User: The target is ribosome maturation factor RimP from Saccharopolyspora erythraea: MSSPPRGEVAARLEPVVAEAVSAAGFDLEELDVQQAGRRRLVKVVVDAEEGVGLDEISEISRAVSKVLDAHEHVLAGSYTLEVTSPGVDRPLTRPRHWRRARYRLVRVRLADGSDLVVRVGEADDEGVVVLADGEIRTLAYRDVERAVVEVEFQQPPAEDLVRLERAADGAPERGGDRGDTEESR

The starting antibody Fv, numbered sequentially along its heavy (H:) and light (L:) chains, with target residues left unprefixed, is: VH: QVQLQQSGAEVKKPGESLKISCKGSGYNVNDFFIGWVRQMPGKGLEWMGIIAPGNSVTRYSPSFQGQVTISADKSISTAYMQWSSLKASDTAMYYCARIPKWLNLLFGPSSEENRVIWGQGTMVTVSS VL: DIQMTQSPSTLSASVGDRVTITCRASQSIDKYLAWYQQKPGKAPKLLIYQASTLASGVPSRFSGSESGTEFTLTISSLQPDDFATYYCQQTYSYSRTFGQGTKLEIK

Predicted complex (target, then binder):
Amino acid sequence: MSSPPRGEVAARLEPVVAEAVSAAGFDLEELDVQQAGRRRLVKVVVDAEEGVGLDEISEISRAVSKVLDAHEHVLAGSYTLEVTSPGVDRPLTRPRHWRRARYRLVRVRLADGSDLVVRVGEADDEGVVVLADGEIRTLAYRDVERAVVEVEFQQPPAEDLVRLERAADGAPERGGDRGDTEESR
Amino acid sequence: QVQLQQSGAEVKKPGESLKISCKGSGYNVNDFFIGWVRQMPGKGLEWMGIIAPGNSVTRYSPSFQGQVTISADKSISTAYMQWSSLKASDTAMYYCARIPKWLNLLFGPSSEENRVIWGQGTMVTVSS
Amino acid sequence: DIQMTQSPSTLSASVGDRVTITCRASQSIDKYLAWYQQKPGKAPKLLIYQASTLASGVPSRFSGSESGTEFTLTISSLQPDDFATYYCQQTYSYSRTFGQGTKLEIK
Repeated sequence: MSSPPRGEVAARLEPVVAEAVSAAGFDLEELDVQQAGRRRLVKVVVDAEEGVGLDEISEISRAVSKVLDAHEHVLAGSYTLEVTSPGVDRPLTRPRHWRRARYRLVRVRLADGSDLVVRVGEADDEGVVVLADGEIRTLAYRDVERAVVEVEFQQPPAEDLVRLERAADGAPERGGDRGDTEESR
Repeated sequence: QVQLQQSGAEVKKPGESLKISCKGSGYNVNDFFIGWVRQMPGKGLEWMGIIAPGNSVTRYSPSFQGQVTISADKSISTAYMQWSSLKASDTAMYYCARIPKWLNLLFGPSSEENRVIWGQGTMVTVSS
Repeated sequence: DIQMTQSPSTLSASVGDRVTITCRASQSIDKYLAWYQQKPGKAPKLLIYQASTLASGVPSRFSGSESGTEFTLTISSLQPDDFATYYCQQTYSYSRTFGQGTKLEIK
């Protein structure tokens, strides 16, 4: 009798793992179950608005381990648990993802087929303020086809972060005529 | 315990290839970069390059571009440095270091979780 | 590439002395500078990051400051354990350049 399919095991575990992660104050982003030799490898990806550190990973690992131990029947044997936070390759598809990406550099494909690299500012439920090619813009999520965080080995310029903070209070006007106005406010 | 364990000392001849390793443990590999540093005998520290192990994106210091290959295998939390043809001038101590992602320093947890961790070093001796 | 010019190359001092080591960047690097201590045969140890933030477990006699492109490491009262080589490192760009080092020797 072959072992249950990995997707079936993950589907059975997801509710109880999500509950344990949520009770610890975090969000379950992904649950995957793989076969690693004679053991199952349970991969849990977690996230939070402020990010996830090593102490939080340890806390979550302990909580999830208790849940998995109580469900050994579903795992059909021993397991190895890995708890991680999201990687750079995951698309930004929810407003929460954009809020968590604040100040990061993001590569964006727009629905009109154009490509941008932007630095992320304040996000709300409908869109996000960005700095692109030296200019502040607001992107509506509906106009974004794909967005992925860039790997950035260097610190962002402090000047750019200040601009993004200020722009959150004064997002560019939609449809307004600004041709002749040079007012400092 | 957070650790970086480097492979053992190497004695090689000019023209030979070499791959040395840096295995991380006790932390989430997705939260950090791995950097490589050279120290020639009696000389200062030289930054060689950096890798994001999660997707193997690399950047080299200009003086090391094309001189070595930095790579990683995220499944075993290991970064590598590789020479295709060693020179006597490659004789040095090579360190790896775990580098926190810069945004974690701005918004992240305590300095203890984001501390820079160094491997013990791999001495590479290249002589005829 | 960003050059880091560190001075002095060698510094002789006695236990209890206040010592100062400086590092100048060839361009603005904001606050993104680290200070390292290294003893013979050992890996470098981070002392200070972001110019002035003390790393965990580092004694408070170590401090860092900045003025423009000039950065300073100060040891307020030198202890026997402090005789070592010190390096600055810019952490602004991915080339993360080190200064040439300052050997702090017992007088």

Expert: All structures and outcomes here come from computational predictions of the binding interface, not from measurements.

User: What does H:D31E do in the first round?

Expert: H:D31, in CDR-H1, only grazes V52. The variant ranks about the same, so the starting design remains the running best. The longer glutamate rests against G51, while H:W102 trades Q154 for Y103 and a hydrogen bond to E152, with no clear net benefit.

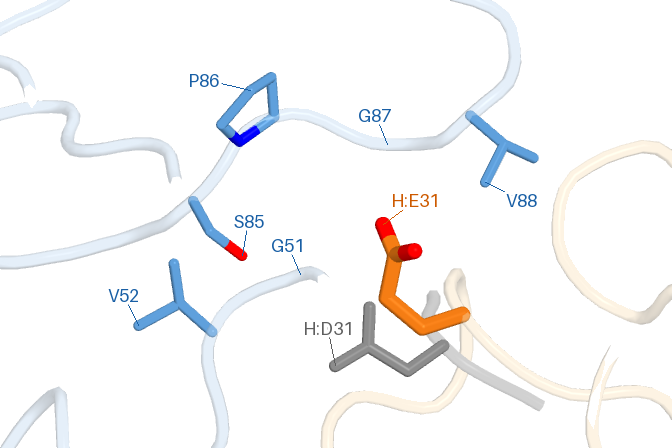
H:D31E is shown near G51, V52 and S85, with the old side chain gray, the new one orange and target residues blue. Only one of the repeated predictions is pictured each time, with dashes for its possible hydrogen bonds; some don't hold up in repeat predictions, and the text doesn't count them.

User: What about L:Y94I?

Expert: L:Y94, in CDR-L3, brushes F153 and Q154. Isoleucine ranks lower and is dropped. The variant has no reliable predicted placement, so I can only suggest that a flat ring suits this spot better than a branched side chain.

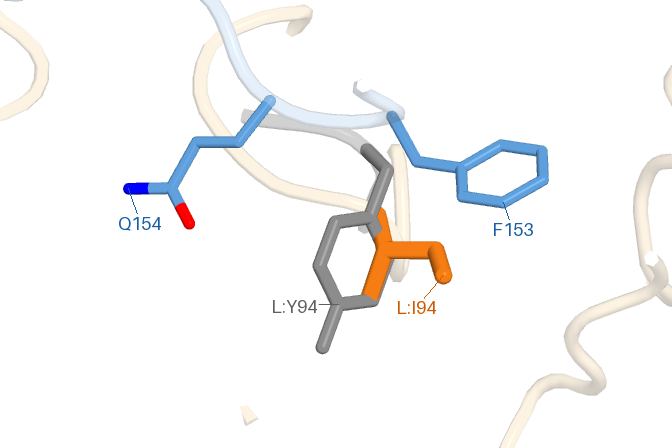
L:Y94I is shown with F153 and Q154.

User: And H:R59Y+H:W102L?

Expert: H:R59, in CDR-H2, lies against F153, and H:W102, in CDR-H3, against Q154 and Q155. The pair is expected to hurt and is not kept. Its binding geometry is uncertain. Losing tryptophan's broad surface may matter, but the two mutations cannot be judged separately.

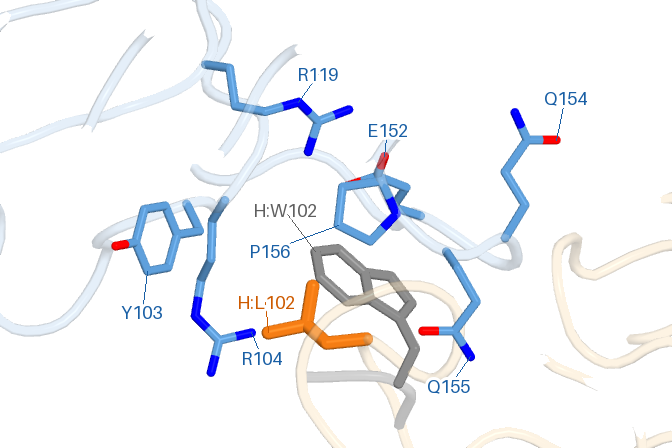
H:W102L is overlaid on the earlier pose near Y103, R104, Q154 and Q155.

User: How does L:R96S fare?

Expert: L:R96, in CDR-L3, has no consistent contact with the target. Serine ranks lower, so arginine stays. No dependable pose emerges, and direct contacts don't explain the loss.

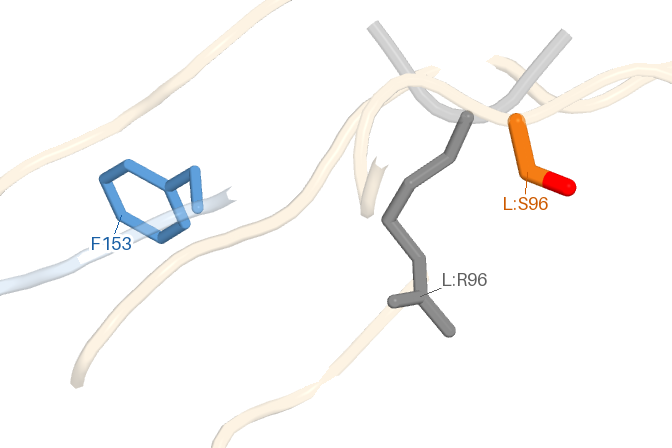
L:R96S is shown with F153.

User: What happens with H:N28T+H:A52Y?

Expert: H:N28, in CDR-H1, skims T84 and S85, while H:A52, in CDR-H2, nestles against V151 and F153. Together the mutations rank lower and are discarded. The prediction cannot place this variant with confidence. Tyrosine may be too bulky for alanine's space, though the threonine could also be responsible.

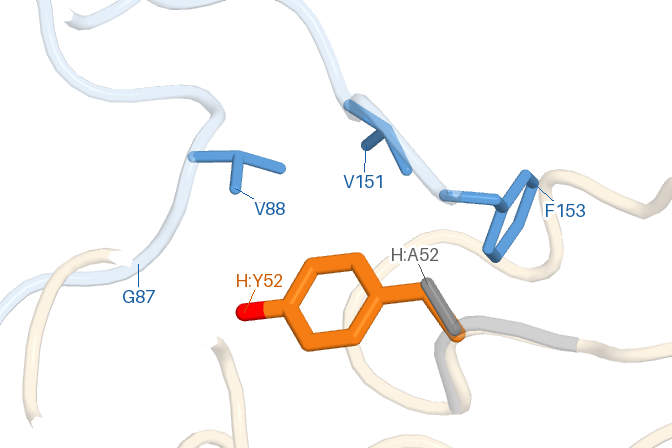
H:A52Y is overlaid on the earlier pose among G87, V88, V151 and F153.

User: And H:G26Y?

Expert: H:G26, at the start of CDR-H1, makes no lasting target contact. Tyrosine is expected to hurt, leaving the starting design as the running best. The pose is unresolved, and the contacts offer no explanation.

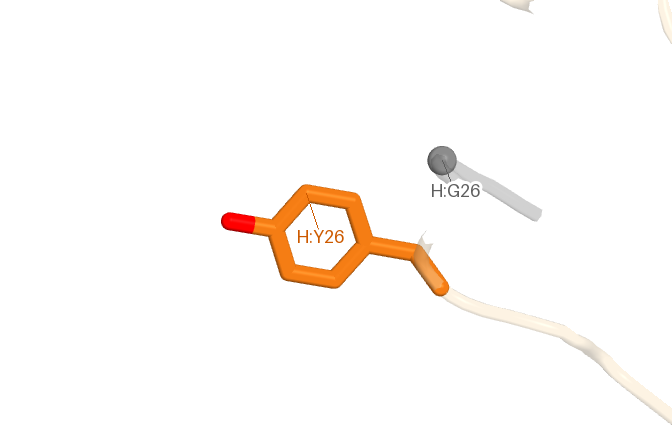
H:G26Y is overlaid on the earlier pose, with no target residue close enough to draw.

User: What does H:L103Y do?

Expert: H:L103, in CDR-H3, sits against the target's Y103 and R104. This variant ranks higher and becomes the running best. The new tyrosine keeps the contact with R104, and H:W102 leaves Q154 and Q155 to meet Y103 and hydrogen-bond to E152. L:Y92 also gains a backbone-to-backbone hydrogen bond with Q155. An aromatic ring often pairs well with arginine, which may account for the gain. The H:W102 shift seems insufficient alone, since a similar one accompanies the tie in the first round.

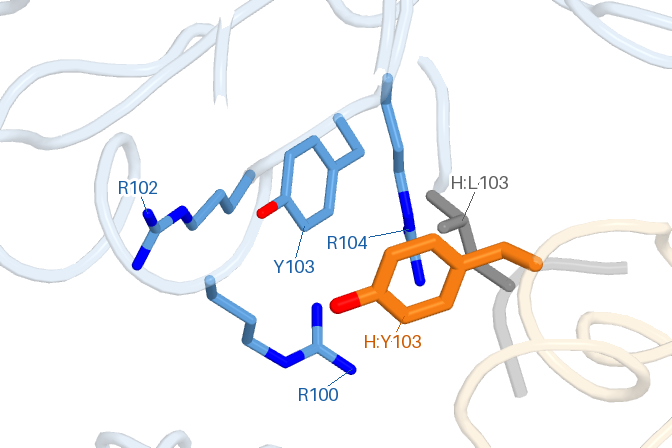
H:L103Y is shown with the target's R100, R102, Y103 and R104.

User: On that background, what about H:N104R+L:Y92K?

Expert: H:N104, in CDR-H3, has no regular target contact, while L:Y92, in CDR-L3, lies against Q155 and bonds to it through the backbone. The pair is expected to help, and both mutations carry forward. L:K92 keeps the backbone bond, H:R104 finds no stable partner, and H:N30 now meets V88. Added positive charge might suit the acidic residues around this site, but the contacts explain little, and neither mutation can take the credit alone.

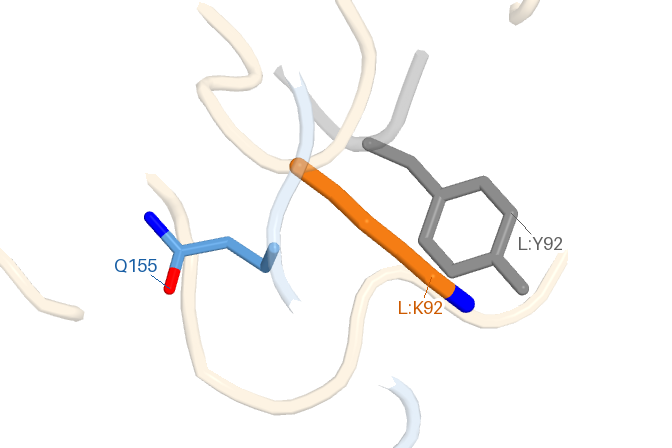
L:Y92K is shown beside Q155.

User: How does H:D31E fare on this running best?

Expert: H:D31 still only grazes V52. This time glutamate ranks higher and joins the running best. It lies against G51 and V52 and hydrogen-bonds to the V52 backbone. H:Y103 gains E50 and G51, and H:F107 gains E49, although L:K92 loses its bond to Q155. The extra methylene probably gives the reach needed to hold this target loop. Since the same mutation ties earlier, its value appears to depend on the intervening changes.

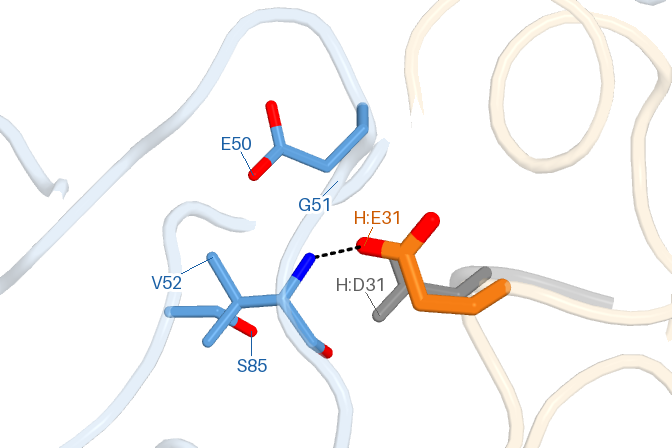
H:D31E is shown with E50, G51, V52 and S85.

User: What about H:Y27H+H:N55D?

Expert: H:Y27, in CDR-H1, lightly touches L54. H:N55, in CDR-H2, rests against V88 and V151 and hydrogen-bonds to D89. The variant ranks far lower and is dropped. Histidine keeps the faint L54 contact and aspartate still meets both valines, but the bond to D89 gives way to two negative charges close together. The H:W102 bond to E152 also disappears, as do the contacts of H:N30 with V88 and H:F107 with R102. Repulsion is the likeliest cause, though H:N55D is not tested alone.

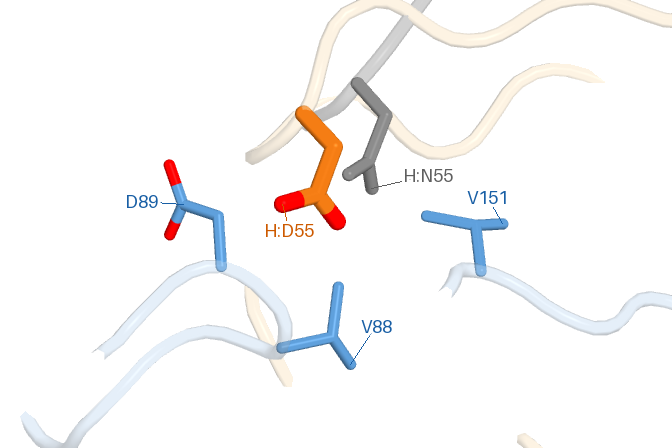
H:N55D is shown with V88, D89 and V151.

User: And L:Y94W?

Expert: L:Y94 now hydrogen-bonds to Q154 through its own backbone. Tryptophan leaves the ranking essentially unchanged, so tyrosine stays. The larger ring adds contact with F153 and preserves the bond. Given the earlier isoleucine result, this position seems to prefer an aromatic residue without rewarding extra size.

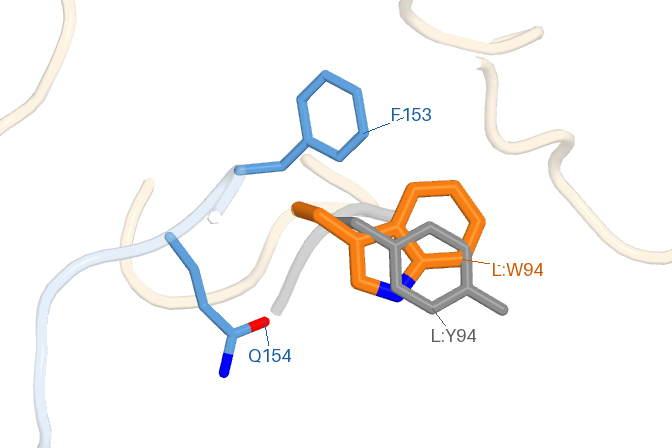
L:Y94W is shown with F153 and Q154.

User: What does H:E31I do?

Expert: H:E31 contacts G51 and V52 and bonds to the V52 backbone. Isoleucine is expected to hurt and is not kept. It touches E50 instead, and its side chain cannot form a hydrogen bond. H:W102 gains packing with E152 and L:K92 regains its Q155 bond, but H:W102 loses R104, H:Y103 loses G51, and H:L106 loses the target's Y103. Glutamate's polar tip likely helps seat the neighbouring CDR-H3 as well.

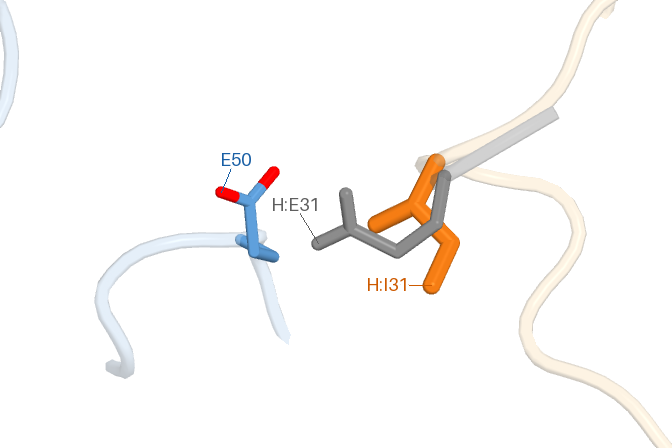
H:E31I is shown beside E50, with the old binder overlaid on the new pose.

User: How about H:F33Y?

Expert: H:F33, in CDR-H1, lies against F153. Adding the hydroxyl ranks far lower, so phenylalanine remains. Tyrosine keeps F153 and forms a hydrogen bond to the E152 backbone, but the binder shifts on the target. H:N28 loses its hydrogen bonds to the V52 backbone and S85, and H:E31 leaves G51. Accommodating the hydroxyl seems to pull CDR-H1 off its anchors, a cost that the new bond and small gains at H:W102 and L:K92 do not repay.

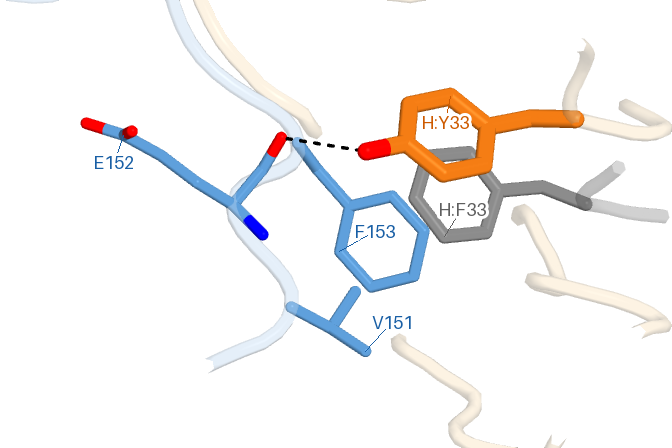
H:F33Y is shown with V151, E152 and F153.

User: What happens with H:N28I+L:K92Q?

Expert: H:N28 hydrogen-bonds to S85 and the V52 backbone, while L:K92 just brushes Q154. This combination ranks lower and is set aside. Isoleucine nestles among V52, G53, L54 and I57, L:Q92 makes the backbone bond with Q155, and H:F33 gains V151 and E152. However, the asparagine's bonds are gone, H:E31 lets go of V52, and H:N55 leaves V151. Hydrophobic contact may be a poor substitute for those polar anchors, though removing lysine's charge could contribute.

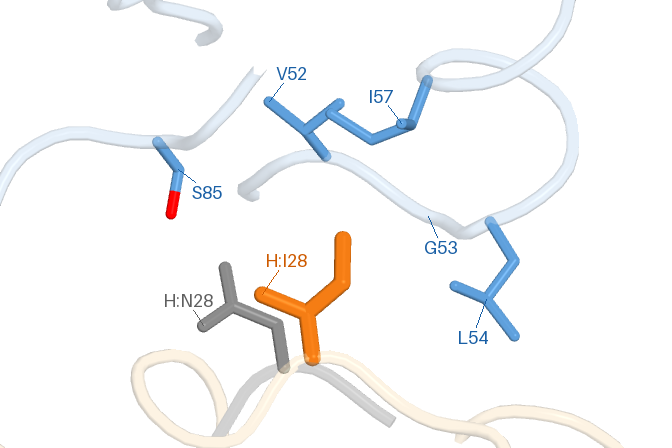
H:N28I is shown with V52, G53, L54, I57 and S85.

User: And H:R104Q+H:F107L?

Expert: In the running best, H:R104 hydrogen-bonds to the E50 backbone, and H:F107, also in CDR-H3, spreads across E49, E50, R102 and Y103. The pair is expected to hurt and is dropped. Neither replacement holds a consistent target contact. H:N28 also loses its hydrogen bonds and H:E31 loses G51, despite gains at H:W102 and L:K92. The smaller side chains probably cannot span the gap, though their separate effects are unknown.

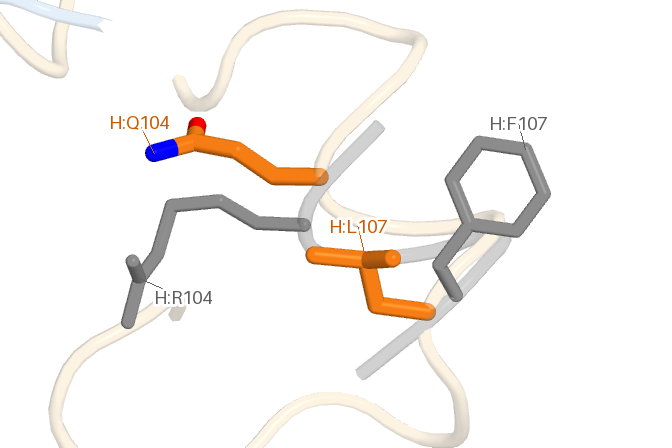
H:R104Q+H:F107L is shown with the old binder overlaid on the new pose and no target residue close enough to draw.

User: What about H:E31W?

Expert: H:E31 sits against G51 and V52, bonded to the latter's backbone. Tryptophan ranks far lower, and glutamate stays. The ring covers G51, V52 and G53 but lacks that bond. H:N28 loses its bond to S85, H:Y103 leaves G51, and H:L106 leaves the target's Y103. As with isoleucine, losing the carboxylate probably matters, and the added bulk may disturb neighbouring contacts further.

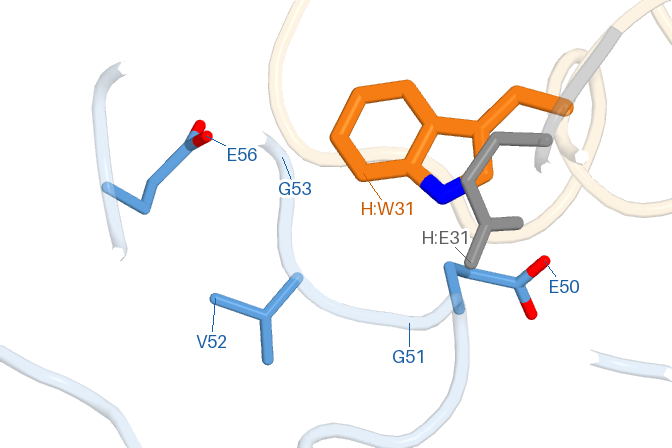
H:E31W is shown with E50, G51, V52, G53 and E56.

User: What does H:G26N do?

Expert: H:G26 now skims L54. With asparagine the design ranks about level, so the running best is unchanged. The new side chain leans on L54, H:F33 gains V151, H:R104 bonds to the G51 backbone, and L:K92 bonds to Q155. Meanwhile H:N55 loses V151, H:L106 loses Y103, and H:F107 loses R102. These changes appear to cancel. The position tolerates asparagine here, unlike tyrosine on the starting design.

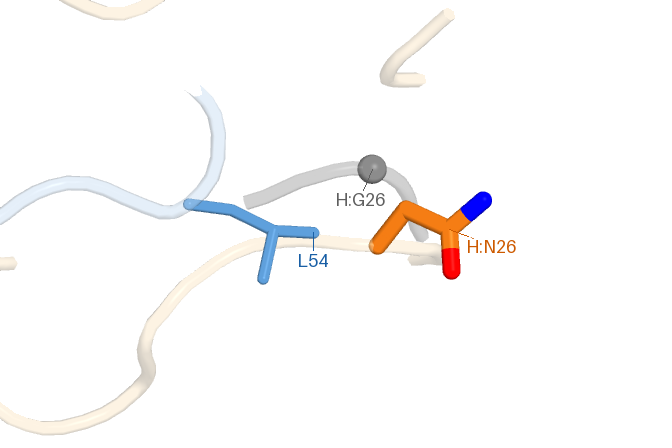
H:G26N is shown beside L54.

User: Which design is best overall?

Expert: The one carrying H:D31E+H:L103Y+H:N104R+L:Y92K. It ranks far higher than the start, and its interface is predicted with confidence, although real binding is unknown.

Its sequence is: VH: QVQLQQSGAEVKKPGESLKISCKGSGYNVNEFFIGWVRQMPGKGLEWMGIIAPGNSVTRYSPSFQGQVTISADKSISTAYMQWSSLKASDTAMYYCARIPKWYRLLFGPSSEENRVIWGQGTMVTVSS VL: DIQMTQSPSTLSASVGDRVTITCRASQSIDKYLAWYQQKPGKAPKLLIYQASTLASGVPSRFSGSESGTEFTLTISSLQPDDFATYYCQQTKSYSRTFGQGTKLEIK

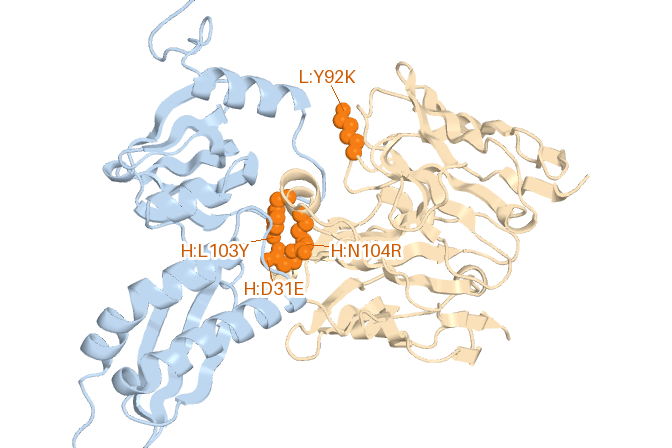
The whole final complex shows the target in pale blue, the binder in pale orange and the side chains that differ from the start as orange spheres.

User: What does this target want from a binder?

Expert: The predictions favor a largely hydrophobic cradle for F153, formed by H:F33, H:I50, H:A52, H:V57 and H:R59, with phenylalanine at H:33 and probably a small residue at H:52. Beside it, they favor polar side chains of the right reach: H:N28 for S85 and the V52 backbone, H:E31 for that same backbone, and neutral H:N55 for D89.

In CDR-H3, they favor aromatics at H:W102, H:Y103 and H:F107, which together cover the target's R102 to R104 and E49 to G51, while H:R104 reaches the E50 backbone. On the light chain, L:Y32 holds Q155 and P156, and L:94 does best as an aromatic. The evidence for H:N28, H:A52, H:N55, H:W102, H:R104, H:F107 and L:K92 comes from paired mutations, so it is less certain.

The predictions argue against negative charge beside D89, hydrophobic replacements for the CDR-H1 hydrogen bonds, a hydroxyl at H:33, and shrinking the CDR-H3 contact residues. They also disfavor serine at L:96 and tyrosine at H:26, for unclear reasons. A new contact is not expected to help when it costs the existing anchors.